# Nanobody mutations against a WYL domain-containing protein

The target is a WYL domain-containing protein from Coriobacteriales.

Target sequence: MRGLVAEEVECRRPWRFEIEFDEGKAAPHGTTADELYDRVGAFVEPYGNVRVARGTWQVCEGADEFRAQPVALARLVRERWVMQSVRAITYCEDGVEGDYLDVVRRVSPRLICD

Starting nanobody (VHH), numbered sequentially along the chain: EVQLVESGGGLVQPGGSLRLSCAASGRTSSIYLMGWFRQAPGQEREFVALINLFGRSTDYSDSAKGRFTISRDNAKNTVYLQMNSLKPEDTGVYFCAAELLDDEPDFYWGQGTQVTVSS

Every structure and outcome here reflects a computed prediction of the interface, and none is a laboratory measurement.

## 1. S29R, S57F and L101R

Next to the starting nanobody, which serves as the template, the S29R/S57F/L101R design is predicted to bind the target far worse. In the template, Leu101 of CDR3 rests on the target's Ala74, Val104 and Leu111. Ser57 of CDR2 hydrogen-bonds to target Glu93, and Ser29 of CDR1 only grazes target Val107.

The mutant cannot be placed reliably on the target. Putting a charge into a hydrophobic patch and removing a hydrogen-bonding hydroxyl are both plausible causes.

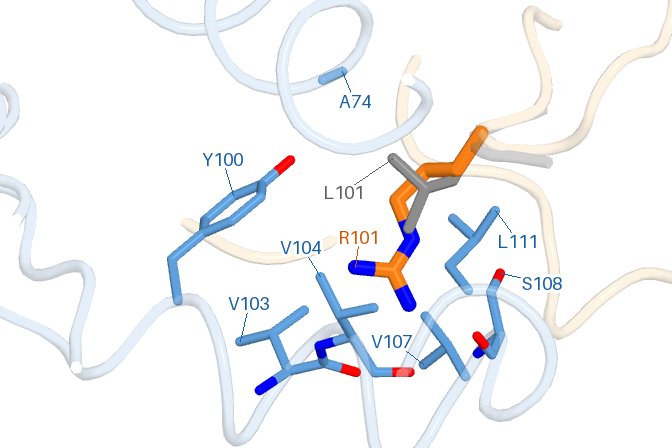
L101R laid onto the template's pose, with the old side chain gray, the new one orange, and target residues including Ala74, Val104 and Leu111 blue. Here and below, any dashes link polar atoms that lie close in one sampled model; the description keeps to bonds found in a majority of the models.

## 2. G55E, D59Q and D102T

In the prediction, G55E, D59Q and D102T together are very unfavorable to binding. The template's Asp102 hydrogen-bonds to target Ser108, while its Asp59 lies on target Phe66, near the like-charged Asp64. Binder Gly55, in CDR2, skims the target's Tyr91 and Glu93, so a glutamate there might be crowded or repelled. No dependable complex emerges to show which mutation matters.

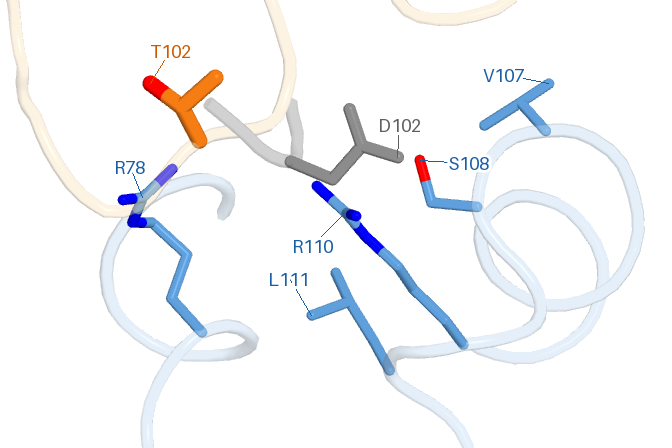
D102T laid onto the template's pose, with target Arg78, Ser108 and Leu111.

## 3. Y32A and F54G

Swapping in Y32A and F54G is expected to leave the nanobody a much weaker binder. In the template, Tyr32 of CDR1 leans on target Ala74, and Phe54 of CDR2 covers the target's Tyr100, Val103 and Val107. Removing both rings probably strips too much nonpolar surface from these helical sites, although the mutant's position is too uncertain to confirm this.

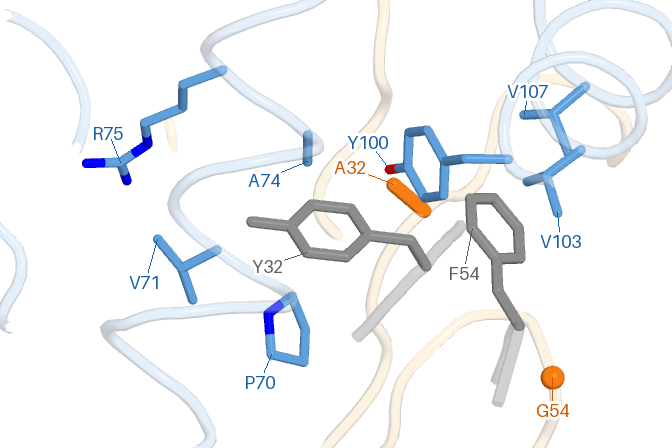
F54G and Y32A with target Ala74, Tyr100, Val103 and Val107.

## 4. Y32I and D103N

Compared with the template, the Y32I/D103N design is predicted to bind better. Binder Ile32 only brushes target Ala74, where the tyrosine makes firm contact, and Asn103 of CDR3 keeps the backbone hydrogen bond to target Arg78. Elsewhere, binder Leu101 gains contact with target Val107 and binder Pro105 with target Arg78, while binder Asp102 leaves target Leu111.

CDR3 may be settling more snugly, but neither mutation can take the credit alone. Both are carried forward in the new template.

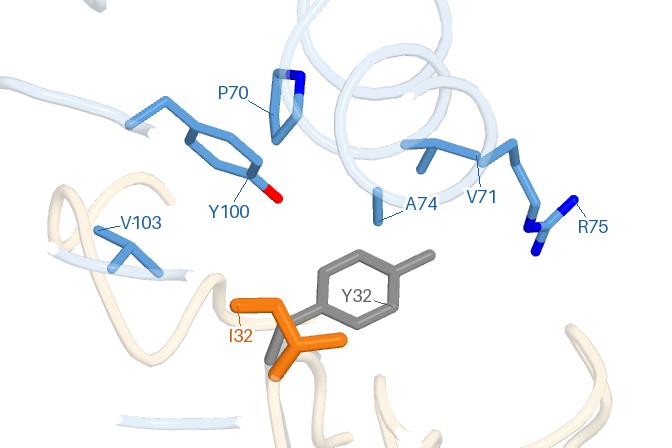
Y32I with target Ala74, Tyr100 and Val103.

## 5. G55L and D102P

Placed in the template, G55L and D102P are computed to be strongly unfavorable to binding. Before mutation, binder Gly55 lightly touches target Val96, and binder Asp102 hydrogen-bonds to target Ser108. Afterward there is no trustworthy binding arrangement. A proline side chain cannot make that bond, and losing a glycine or adding a proline could also distort the loops.

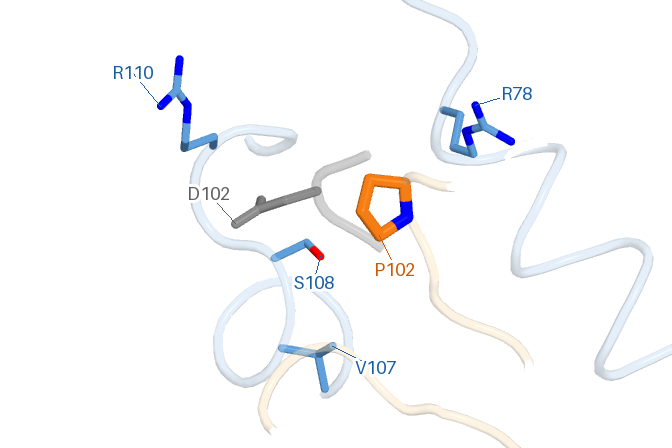
D102P with target Arg78, Val107, Ser108 and Arg110.

## 6. S30T, F54M and N103R

Introducing S30T, F54M and N103R is predicted to give a far weaker binder. In CDR1, Ser30 hydrogen-bonds to the backbone of target Val107, whereas Thr30 merely rests against that residue. Binder Met54 keeps the contact with target Val103 and adds Val107, but binder Leu101 loses target Val77.

Binder Arg103 retains the backbone hydrogen bond to target Arg78, though bringing like charges together may be costly. Other contacts are gained as well, so the contacts do not fully explain so large a drop.

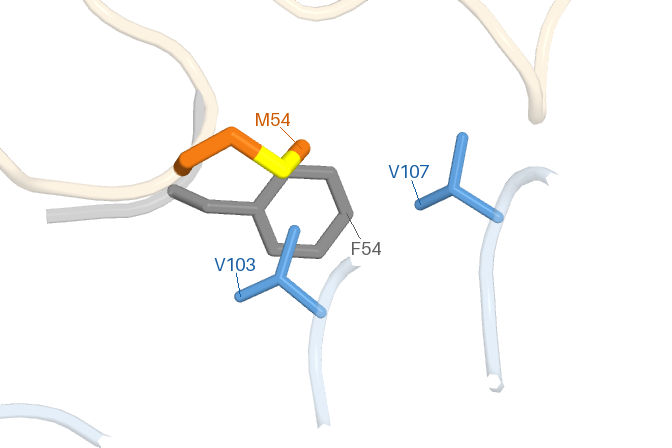
F54M with target Val103 and Val107.

## 7. L100W and L101P

Relative to the template, the L100W/L101P design binds far worse in the prediction. The template's Leu100 makes a backbone hydrogen bond to target Arg78, and its Leu101 nestles among the target's Ala74, Val77, Val104, Val107 and Leu111. The mutant has no well-defined placement. Proline probably fills this pocket poorly and bends CDR3, and the bulky tryptophan may add strain.

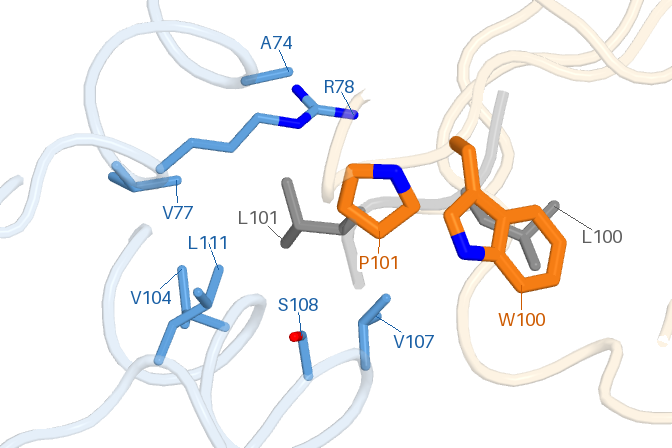
L101P and L100W laid onto the template's pose, with target Val77, Arg78, Val104 and Leu111.

## 8. L33V

On its own, L33V appears highly unfavorable to predicted binding. Leu33 of CDR1 lies against target Phe66, and with valine there the complex is no longer predicted with confidence. Valine is also hydrophobic, but it is shorter and branches next to the backbone, which suggests that this position depends on reach and shape.

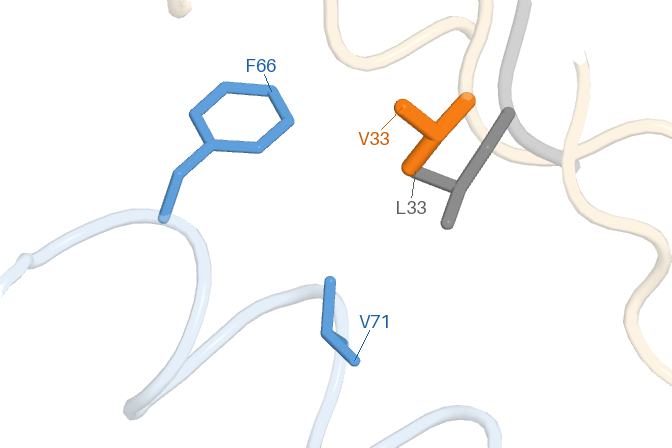
L33V with target Phe66 and Val71.

## 9. S57N, E99S and L101V

Swapping in S57N, E99S and L101V is expected to weaken binding greatly. In the template, Glu99 of CDR3 forms salt bridges with the target's Arg75 and Arg78, Ser57 hydrogen-bonds to target Glu93, and Leu101 fills the hydrophobic pocket. The new contacts cannot be read reliably. Losing the charge pairing and underfilling the pocket are likely costs, and asparagine may fit less well than serine.

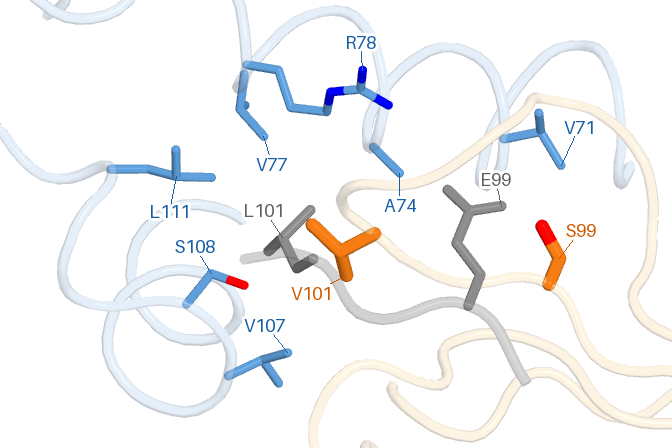
L101V and E99S with target Ala74, Val77, Arg78 and Leu111.

## 10. S29L, N52G and P105S

Beside the template, the S29L/N52G/P105S design is modelled as binding far worse. Asn52 of CDR2 touches the target's Phe66 and Pro70 and hydrogen-bonds to its Glu93. Binder Pro105 sits against target Arg75 and Arg78, while binder Ser29 is peripheral. The mutant finds no convincing orientation, perhaps because glycine and serine give up those contacts and loosen both CDR2 and CDR3.

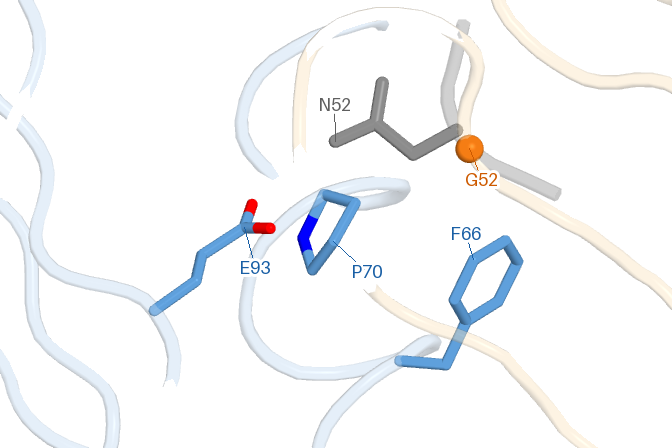
N52G with target Phe66, Pro70 and Glu93.

## 11. N52F and F54L

The prediction finds N52F with F54L very unfavorable to binding. Phenylalanine cannot reproduce the hydrogen bond from binder Asn52 to target Glu93, and leucine removes the ring that binder Phe54 sets against target Val103. Either loss could matter, and the modelled complex is too uncertain to separate them.

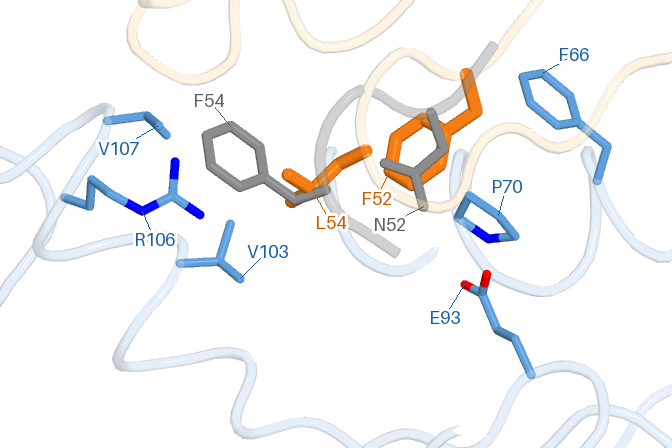
F54L and N52F with target Phe66, Pro70, Glu93 and Val103.

## 12. F54Y

Introducing F54Y is predicted to make the nanobody a stronger binder. Where binder Phe54 contacts target Val103, Tyr54 also lies against the target's Tyr91, Glu93 and Tyr100 and hydrogen-bonds to Glu93. The added hydroxyl seems well suited to a site where an acidic group borders an aromatic surface.

These gains apparently outweigh binder Ser30 losing its hydrogen bond to target Val107 and binder Asn52 leaving target Pro70. F54Y joins the template.

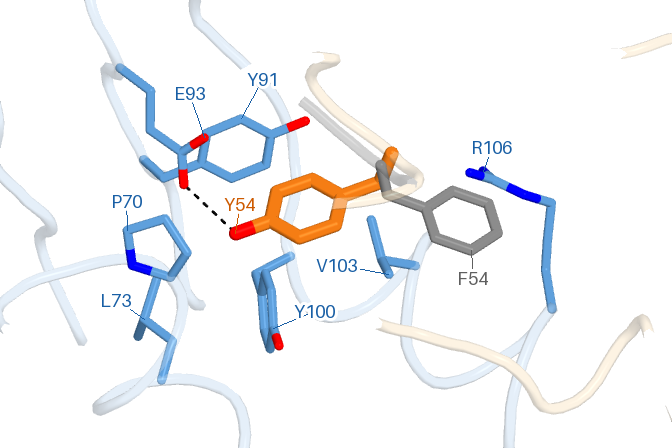
F54Y with target Tyr91, Glu93, Tyr100 and Val103.

## 13. L33N

Next to the template, the L33N design is expected to bind far worse. Binder Asn33 still touches target Phe66, but a polar amide is probably a poorer partner for that ring than leucine. The effect also reaches CDR3, where Leu101 loses contact with target Arg78 and Asp102 loses its hydrogen bond to target Ser108. Together with L33V, this suggests that the position needs both length and nonpolar character.

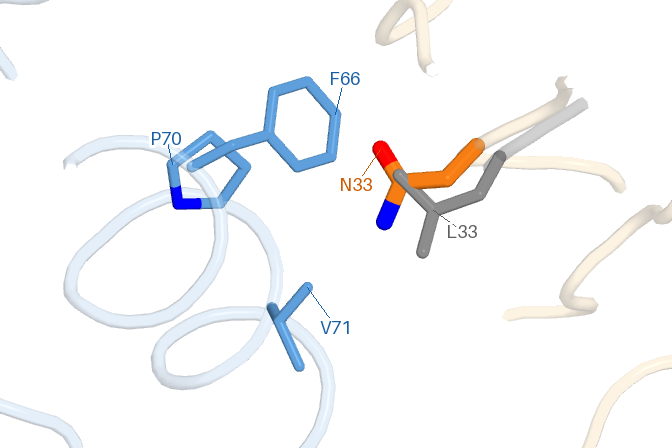
L33N with target Phe66, Pro70 and Val71.

## 14. S29Q

It seems that S29Q, when placed in the template, is largely inconsequential for predicted binding. Serine and glutamine at this CDR1 position both make only glancing contact with the target's Arg106 and Val107, so the longer side chain probably stays mostly in solvent. The template keeps Ser29.

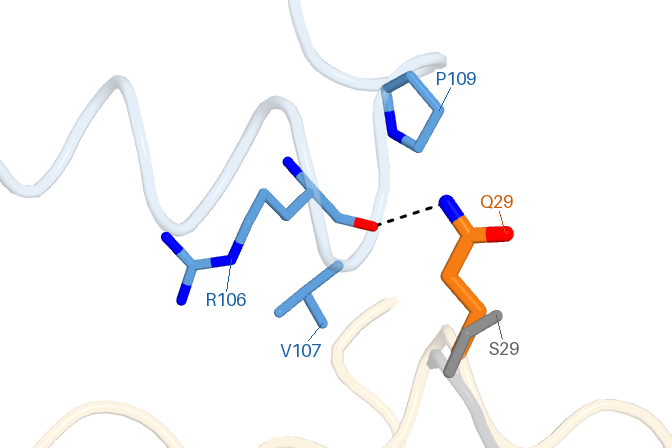
S29Q with target Arg106, Val107 and Pro109.

## 15. L33M, L50I and D59G

Swapping in L33M, L50I and D59G is computed to give a stronger binder. Beforehand, the binder's Leu33, Leu50 and Asp59 all press on target Phe66. Afterward, Ile50 of CDR2 holds that contact, Gly59 nearly withdraws from it, and Met33 moves to target Val71.

Methionine remains long and nonpolar, and removing binder Asp59 may relieve repulsion from target Asp64. The individual contributions are unresolved, and all three mutations enter the template.

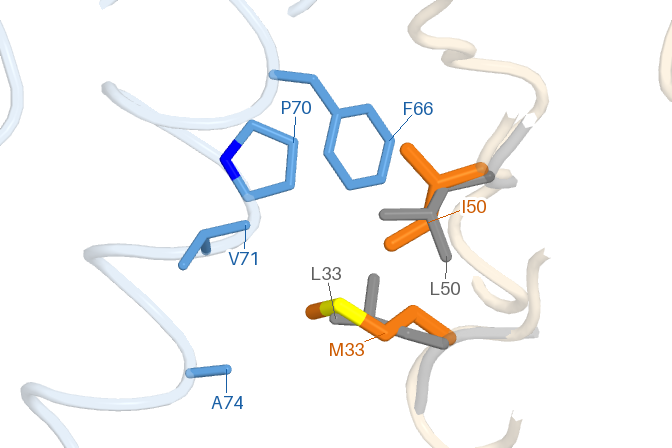
L33M and L50I with target Phe66, Pro70, Val71 and Ala74.

## 16. N52Y and P105R

Compared with the template, the N52Y/P105R design is predicted to bind worse. Binder Tyr52 reaches the target's Tyr91 and Tyr100 and hydrogen-bonds to Tyr91 instead of Glu93. Binder Tyr54 also loses its bond to Glu93 and shifts toward target Arg106 and Val107, as though the two rings compete for one site.

Unlike proline, binder Arg105 makes no lasting contact, possibly because target Arg75 and Arg78 repel it. A regained salt bridge from binder Glu99 to target Arg75 does not appear to compensate.

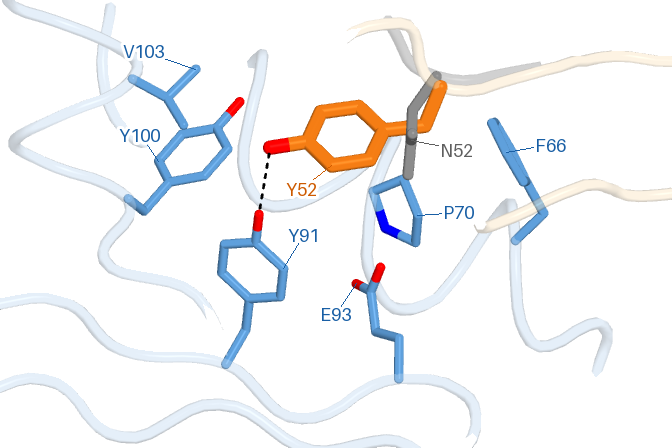
N52Y with target Phe66, Tyr91, Glu93 and Tyr100.

## 17. I32W, L101D and N103D

Together, I32W, L101D and N103D are modelled as severely unfavorable to binding. The template's Ile32 rests on target Val107, and its Leu101 occupies the hydrophobic pocket. No credible complex is obtained for the mutant. Burying aspartate in that pocket is a likely penalty, although the large tryptophan and the return to Asp103 in the binder may contribute.

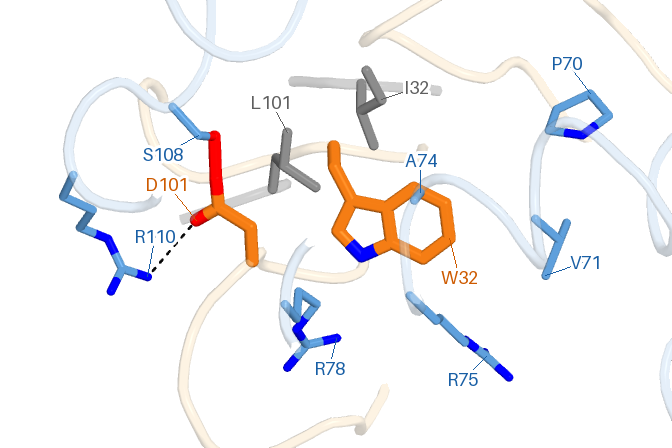
L101D and I32W with target Val71, Ala74, Arg78 and Ser108.

## 18. S30L and L101H

Introducing S30L and L101H is expected to leave a much weaker binder. Binder Ser30 scarcely reaches target Val107, whereas binder Leu101 is surrounded by the target's Ala74, Val77, Val104, Val107, Ser108 and Leu111. The flat, polar histidine is therefore the more plausible cause, but the mutant's placement is uncertain. The template is unchanged.

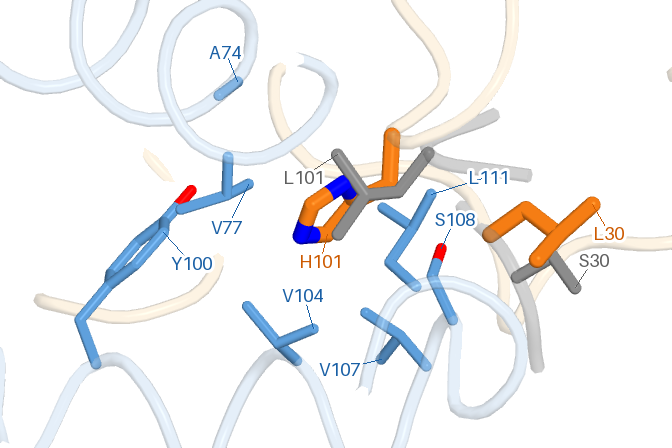
L101H and S30L with target Val77, Val104, Val107 and Leu111.

## The best design and what the target favors

The best design overall is design 15, which carries Y32I, L33M, L50I, F54Y, D59G and D103N. It is predicted to bind far better than the starting nanobody, with a confidently modelled interface.

Final sequence: EVQLVESGGGLVQPGGSLRLSCAASGRTSSIIMMGWFRQAPGQEREFVAIINLYGRSTGYSDSAKGRFTISRDNAKNTVYLQMNSLKPEDTGVYFCAAELLDNEPDFYWGQGTQVTVSS

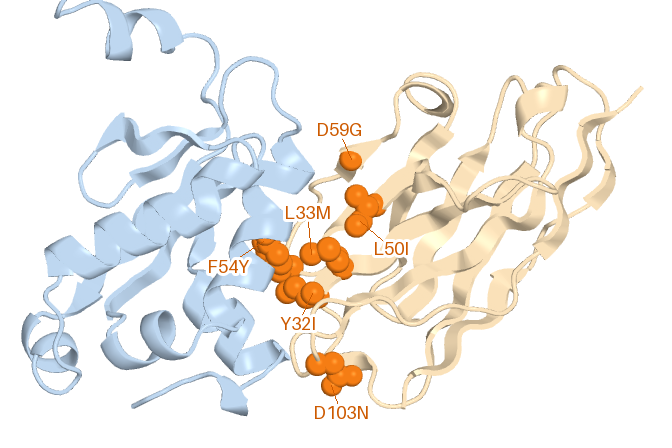
The whole final complex, with the target pale blue, the binder pale orange, and side chains that differ from the start as orange spheres.

In CDR3, the predictions favor leucine at position 101, filling the hydrophobic pocket between the target's helices. Every design with arginine, proline, valine, aspartate or histidine there fares far worse, though each carries other mutations too. Around this anchor, binder Glu99 pairs with target Arg78, which also makes backbone hydrogen bonds with binder Leu100 and Asn103. Binder Asp102 bonds to target Ser108, and binder Pro105 lies on target Arg75 and Arg78.

In CDR2, they favor hydrogen-bond donors around target Glu93: the compact Asn52 and Ser57, and Tyr54, whose ring also meets the target's Tyr91, Tyr100 and Val103. Nonpolar side chains complete the interface, with binder Ile32 on target Val107, binder Met33 on target Val71, and binder Ile50 on target Phe66.

The predictions argue against a short or polar residue at binder position 33. Less directly, because the evidence comes from combined mutations, they disfavor an aromatic ring at 52, loss of the ring at 54, new prolines or arginines in CDR3, and an acidic side chain near target Asp64.